# Designing a minibinder against a bacterial phage-related protein

The target is a phage-related protein from bacteria.

Target sequence: MTGAMSEWDAHFINELAEAEFEALPIDIRAKLTRALDLLRAKGITVLAMPLARHVEGKVWELRATGRDGIGRSLYVAASGRRLLILRSFIKKTQKTPRVEIEIALKRLSEVE

Starting binder sequence: SKKEMRKEFKDLYKEFKDSEPQLKKRFKKLIKSNSEEFPEELEILQIGYDEFVDEFFMNLKLTIKKYQ

Modelled complex:
Amino acid sequence: MTGAMSEWDAHFINELAEAEFEALPIDIRAKLTRALDLLRAKGITVLAMPLARHVEGKVWELRATGRDGIGRSLYVAASGRRLLILRSFIKKTQKTPRVEIEIALKRLSEVE
Amino acid sequence: SKKEMRKEFKDLYKEFKDSEPQLKKRFKKLIKSNSEEFPEELEILQIGYDEFVDEFFMNLKLTIKKYQ
């Protein structure tokens, strides 16, 4: 990690969210990791369309396309300039499924 | 069916078309900002544009597979 650093960093909300992220296809995971490196270097404002999109309430999605699919990481911006990753998955439909949003919201409620 | 597939293509094209002005808006905003940051900010925009295009074509590919 080189160059100027922002005060933003990323965390996983729990061990399950971390395992989901680590299980993503390598190329998708690499792209999402690149987006998180940009967050650390430049702050949250670099995470805008098309790299990130608002989904519902506090929940946003990071977006990354690989050779064989489309990956998503659902997140919130939390106090103390933390990006908190709630859920990572491979999209099987054009829109983010309701069930994925509900999983993310439940995990968030269990910490808050 | 082919009718359902064509509808999904139309929806994907509409989303693609509607998103292009957002990228143009970001570029215009960059031009008005501090010029010393242009090379780095341009790289960030390039990464975003590449993902925008990649996702569009992946969605088309997945739609074709869905109706095979």

All structures and rankings here come from computed predictions, not from measurements of binding.

## Around target Met49 and Pro50

What does replacing binder Leu23 with Asp do? The candidate ranks far worse than the starting design, which remains the reference, meaning the best design so far. Leu23, in the first helix, rests against target Pro50, while the Asp version cannot be placed reliably. A charge probably suits this nonpolar ring poorly.

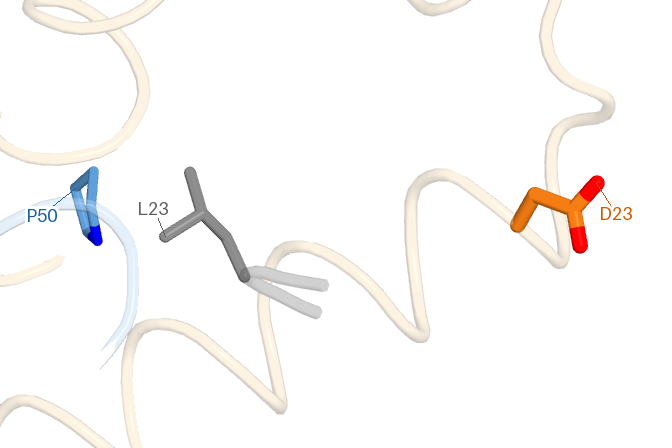
Leu23 to Asp near target Pro50, overlaid on the earlier pose, with the old side chain gray, the new one orange and the target blue. In every panel, a dashed line is a polar contact in that particular model; a bond that most other predictions lack is treated as absent in the text.

How do Glu8 to Asp, Gln22 to Ala and Leu62 to Ile fare together in the binder? They score above the reference, and this candidate takes its place. Ala22 sits against target Met49, which Gln22 only grazed. Asp8 brushes target Gln94, and position 62 loses touch with target Ile70. Elsewhere, binder Glu15 and Asp18 gain salt bridges to target Arg63 and Arg53, respectively. No single replacement can take the credit.

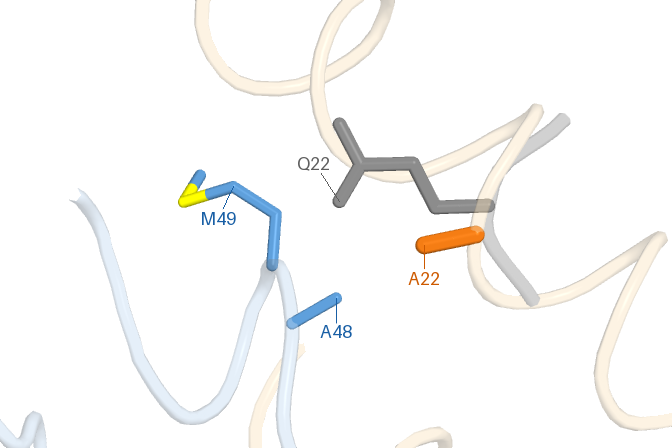
Gln22 to Ala by target Ala48 and Met49, with the old binder overlaid on the new pose.

What follows from Phe52 to Ala, in the binder's second helix? The predicted gain is large, and this becomes the reference. Either side chain contacts target Pro50, so the aromatic ring is not needed to reach it. A methyl group may let the helix settle more comfortably against that loop.

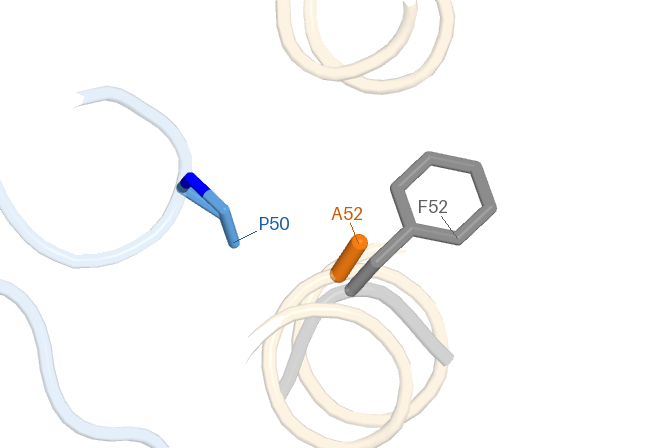
Phe52 to Ala beside target Pro50.

## The target's basic residues and their surroundings

Where does a binder with Ile44 to Gln, Glu51 to Lys and Glu55 to Asp rank? It scores far below the reference and is dropped. In the reference, Ile44 lies against target Leu38 and Lys42, Glu51 pairs with target Lys31, and Glu55 with target Arg63 and Arg72. The candidate has no dependable pose. Reversing the charge opposite Lys31 is a plausible cause, but the polar Gln or shorter Asp could also contribute.

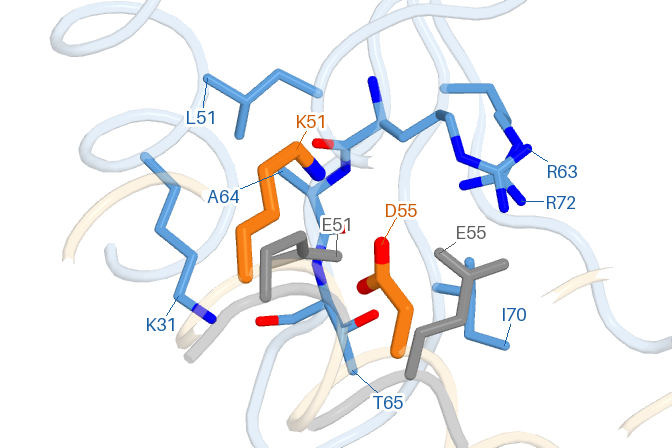
Glu51 to Lys and Glu55 to Asp, overlaid on the earlier pose near target Lys31, Arg63 and Arg72.

What about binder Glu15 to Phe? Predicted binding is far weaker, so Glu15 stays. Its carboxylate forms salt bridges with target Arg53 and Arg63, which an uncharged ring cannot do. That probably explains the loss, although the candidate's placement is too uncertain to show new contacts.

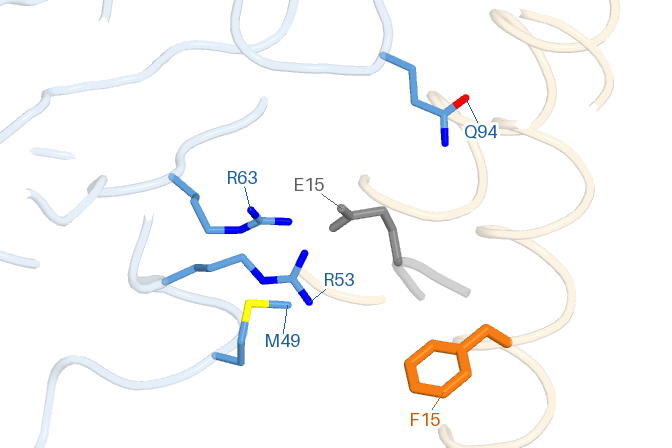
Glu15 to Phe, overlaid on the earlier pose near target Arg53 and Arg63.

How does binder Ala52 to Val compare? It ranks worse, and Ala is kept. Val still meets target Pro50, but binder Ser19 loses its contact there and binder Ile47 parts from target Leu51. With Val and Phe each scoring below Ala, this spot appears to favor a small side chain.

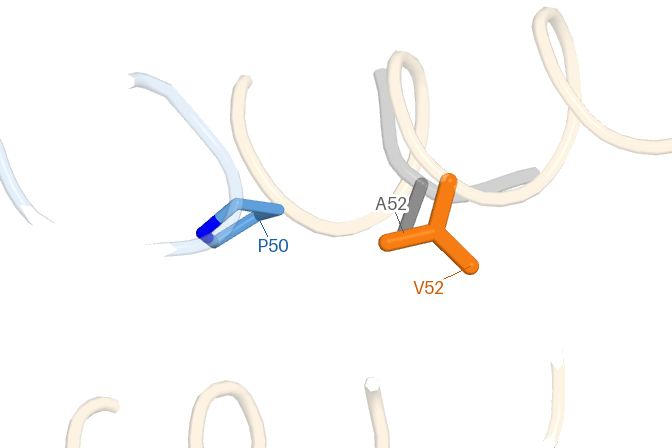
Ala52 to Val beside target Pro50.

What is the effect of binder Glu55 to Trp? It brings a large predicted loss and is not retained. Trp lies against target Arg63, Ile70 and Gln94, but the salt bridges from this position to target Arg63 and Arg72 vanish. Extra packing seems a poor substitute for that charge pairing.

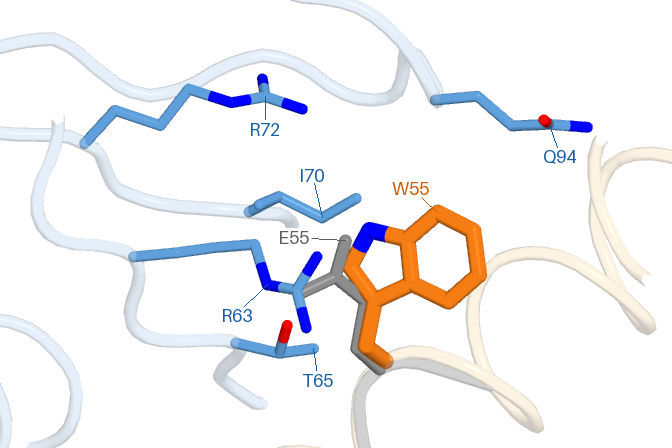
Glu55 to Trp among target Arg63, Ile70, Arg72 and Gln94.

Where does binder Asp18 to Lys land? It scores about level with the reference, which keeps Asp18. A salt bridge to target Arg53 gives way to a glancing contact with target Met49. That bridge looks dispensable, perhaps because binder Glu15 also pairs with Arg53.

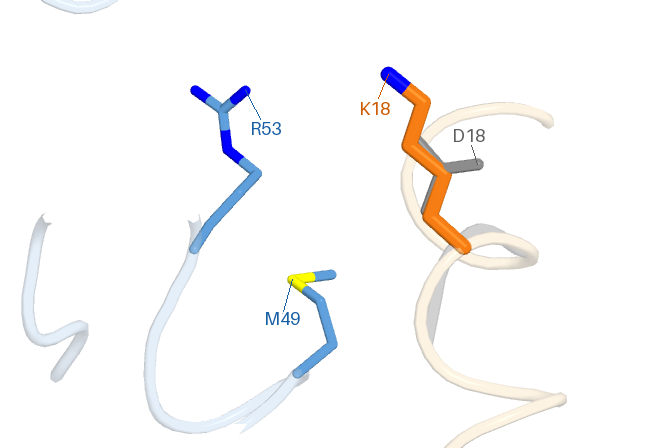
Asp18 to Lys near target Met49 and Arg53.

What happens when the binder combines Leu12 to Val, Glu15 to Ala and Ile47 to Ala? Predicted binding is weaker, and the reference holds. Val12 loses a faint contact with target Gln94, Ala15 cannot pair with target Arg53 or Arg63, and Ala47 still reaches target Leu51 but not Arg34. The missing acid is a reasonable suspect, though the effects cannot be separated.

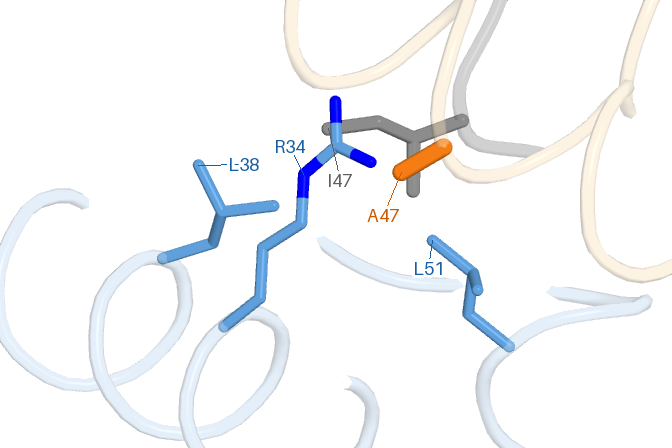
Ile47 to Ala near target Arg34, Leu38 and Leu51.

## The target's Pro50 and Gln94 loops

How does binder Leu23 to Phe fare? It ranks far worse, so Leu remains. Phe finds no steady partner where Leu met target Pro50, and binder Ser19 and Ala22 also come away from that loop. Given the Asp result, the position seems to need the right shape as well as nonpolar character.

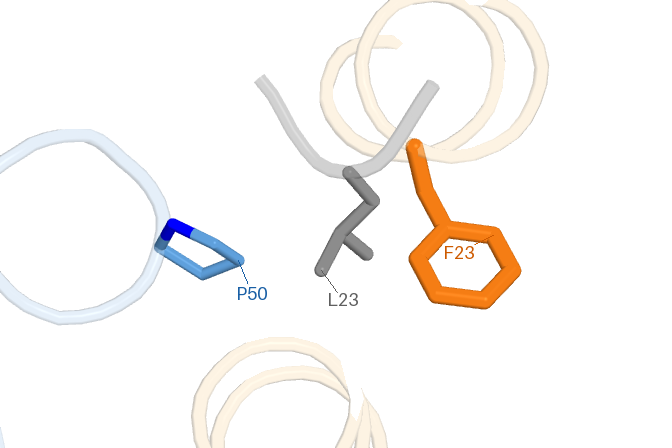
Leu23 to Phe near target Pro50.

What comes of binder Leu12 to Ala? The candidate ranks better and becomes the reference. Leu12 only skimmed target Gln94, whereas Ala12 hydrogen-bonds to it through the binder's backbone. Binder Ile62 also comes into contact with target Ile70. The smaller side chain may give Gln94 easier access to the main chain.

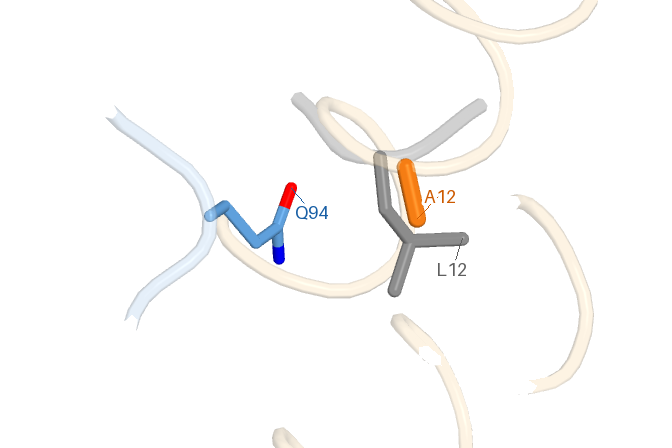
Leu12 to Ala beside target Gln94.

How does the binder respond to Asp11 to Leu, Glu40 to Ala and Ala52 to Phe? It scores below the reference, and none is kept. Leu11 contacts target Gln94 and Lys95, where Asp11 hardly reached Gln94. However, Ala40 gives up a salt bridge to target Lys42, and Phe52 returns bulk beside target Pro50. The earlier comparison at position 52 makes Phe a likely contributor, while the other replacements remain unjudged.

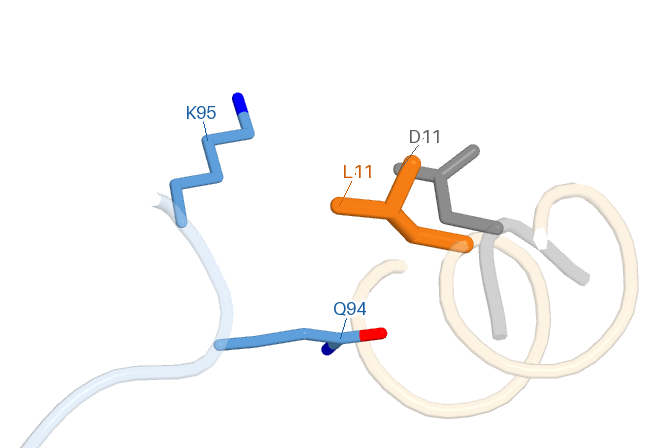
Asp11 to Leu by target Gln94 and Lys95.

## Along the binder's second helix

What do binder Arg26 to Leu, Ile47 to Tyr and Glu51 to Gln do together? The predicted loss is large, leaving the reference in place. Leu26 loses light contact with target Thr45 and Val46, while Tyr47 adds a hydrogen bond to the backbone of target Lys31. Gln51 retains much of its packing but lacks the salt bridge to Lys31 and the hydrogen bonds to target Thr65. Those polar contacts may be decisive, but position 51 is never changed alone.

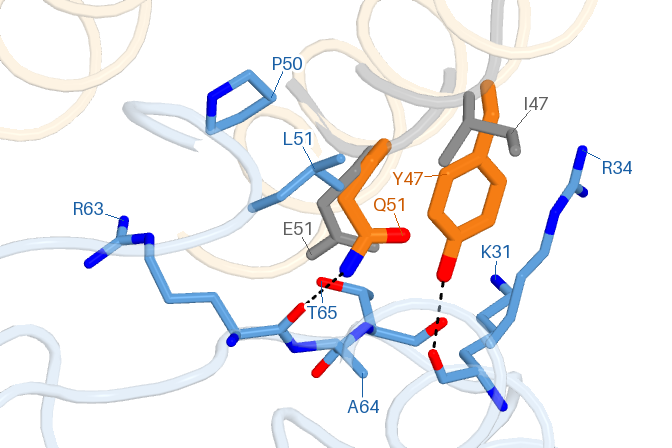
Glu51 to Gln and Ile47 to Tyr near target Lys31, Arg34, Leu51 and Thr65.

Where does binder Glu55 to Pro rank? It falls far below the reference and is set aside. No trustworthy pose emerges. Proline cannot make the salt bridges to target Arg63 and Arg72, and without a backbone NH it probably disturbs the helix too.

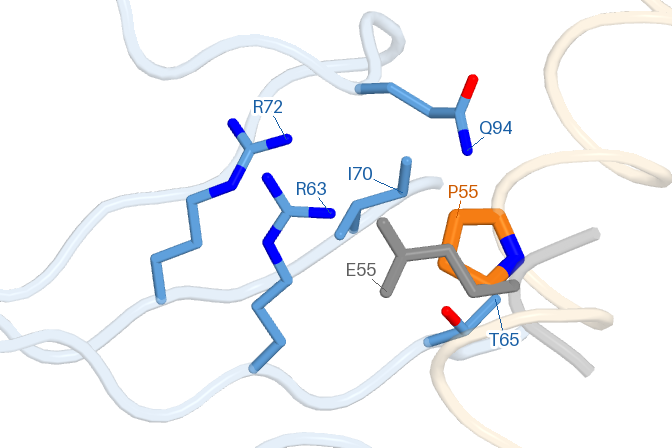
Glu55 to Pro near target Arg63, Ile70 and Arg72.

What does binder Ile62 to Thr change? Predicted binding is essentially the same, and Ile62 stays. Thr has no steady contact where Ile touched target Ile70, suggesting that this packing contributes little.

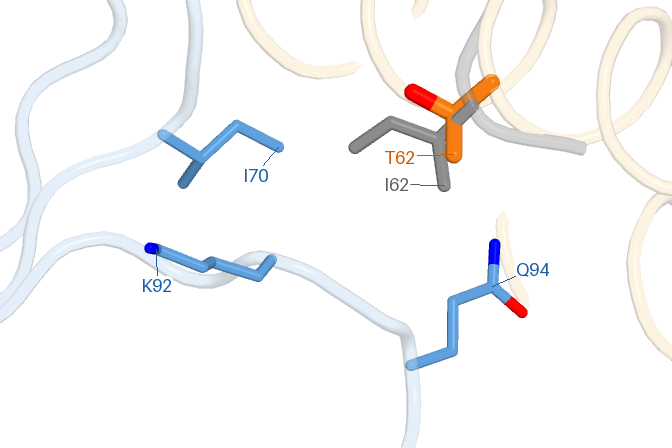
Ile62 to Thr near target Ile70, Lys92 and Gln94.

How does a binder with Ser19 to Thr, Glu43 to Ile and Met58 to Arg compare? It ranks far worse and is not carried forward. Thr19 adds contact with target Met49, and position 43 stays marginal. Arg58 keeps most of methionine's contacts and hydrogen-bonds to the backbone of target Gly66 and Arg67. Binder Asp8 and Thr63 lose their hydrogen bonds to target Gln94, but the contacts do not clearly explain so large a drop.

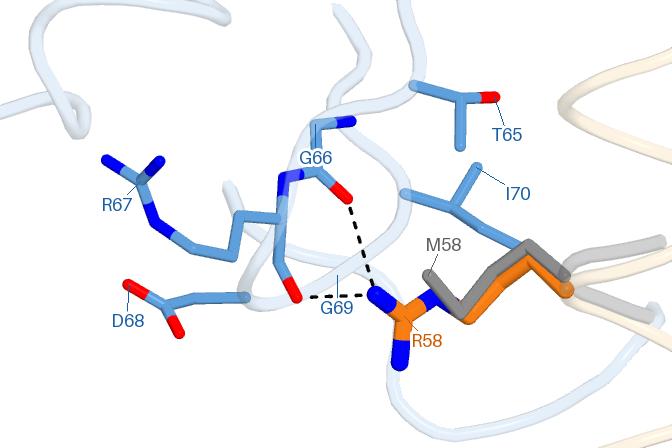
Met58 to Arg along target Thr65 through Ile70.

What results from binder Glu15 to Lys, Glu40 to Arg and Glu41 to His? Predicted binding is much weaker, so the reference stands. Position 15 loses its salt bridges to target Arg53 and Arg63, and positions 40 and 41 lose theirs to target Lys42. Lys15 now lies near target Lys91 and Arg40 near Lys42, so repulsion probably compounds the lost attraction.

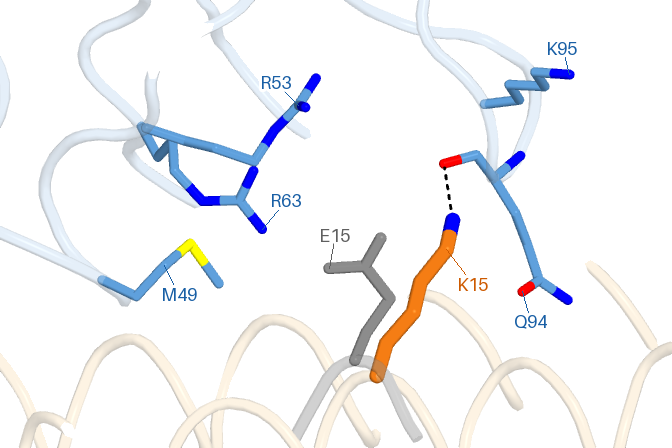
Glu15 to Lys near target Arg53, Arg63 and Gln94.

## The interface as a whole

The best design carries Glu8 to Asp, Leu12 to Ala, Gln22 to Ala, Phe52 to Ala and Leu62 to Ile, and it ranks far better than the start, with a confidently predicted interface.

Its sequence: SKKEMRKDFKDAYKEFKDSEPALKKRFKKLIKSNSEEFPEELEILQIGYDEAVDEFFMNLKITIKKYQ

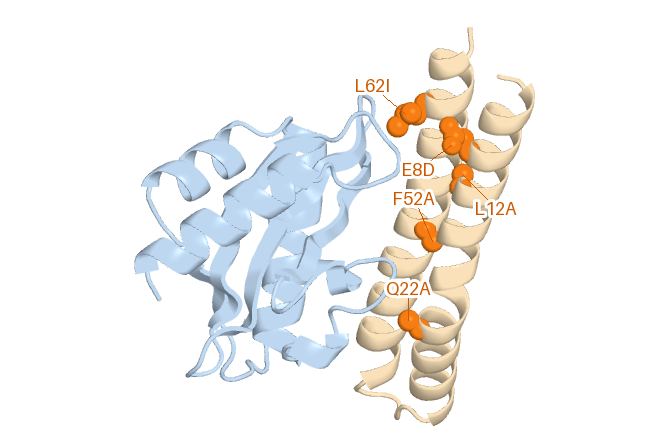
The final complex, with the target pale blue, the binder pale orange and side chains that differ from the start as orange spheres.

The predictions favor a binder that meets this target's positive charges with acids. The clearest evidence is for binder Glu15, facing target Arg53 and Arg63, and binder Glu55, facing target Arg63 and Arg72. Binder Glu51, at target Lys31 and Thr65, and binder Glu40 and Glu41, at target Lys42, also look worth keeping, though only combined replacements test them. The same caution applies to the binder's nonpolar Ile44, Ile47 and Met58.

Near the target's loops, the predictions favor fit over bulk: binder Leu23 and a small Ala52 against target Pro50, and binder Ala12 beside target Gln94. Binder positions 18 and 62 tolerate the replacements tried. The choices predicted to weaken binding are Asp or Phe at 23, Val or Phe at 52, proline at 55 in the second helix, and giving up the glutamates that face the target's arginines.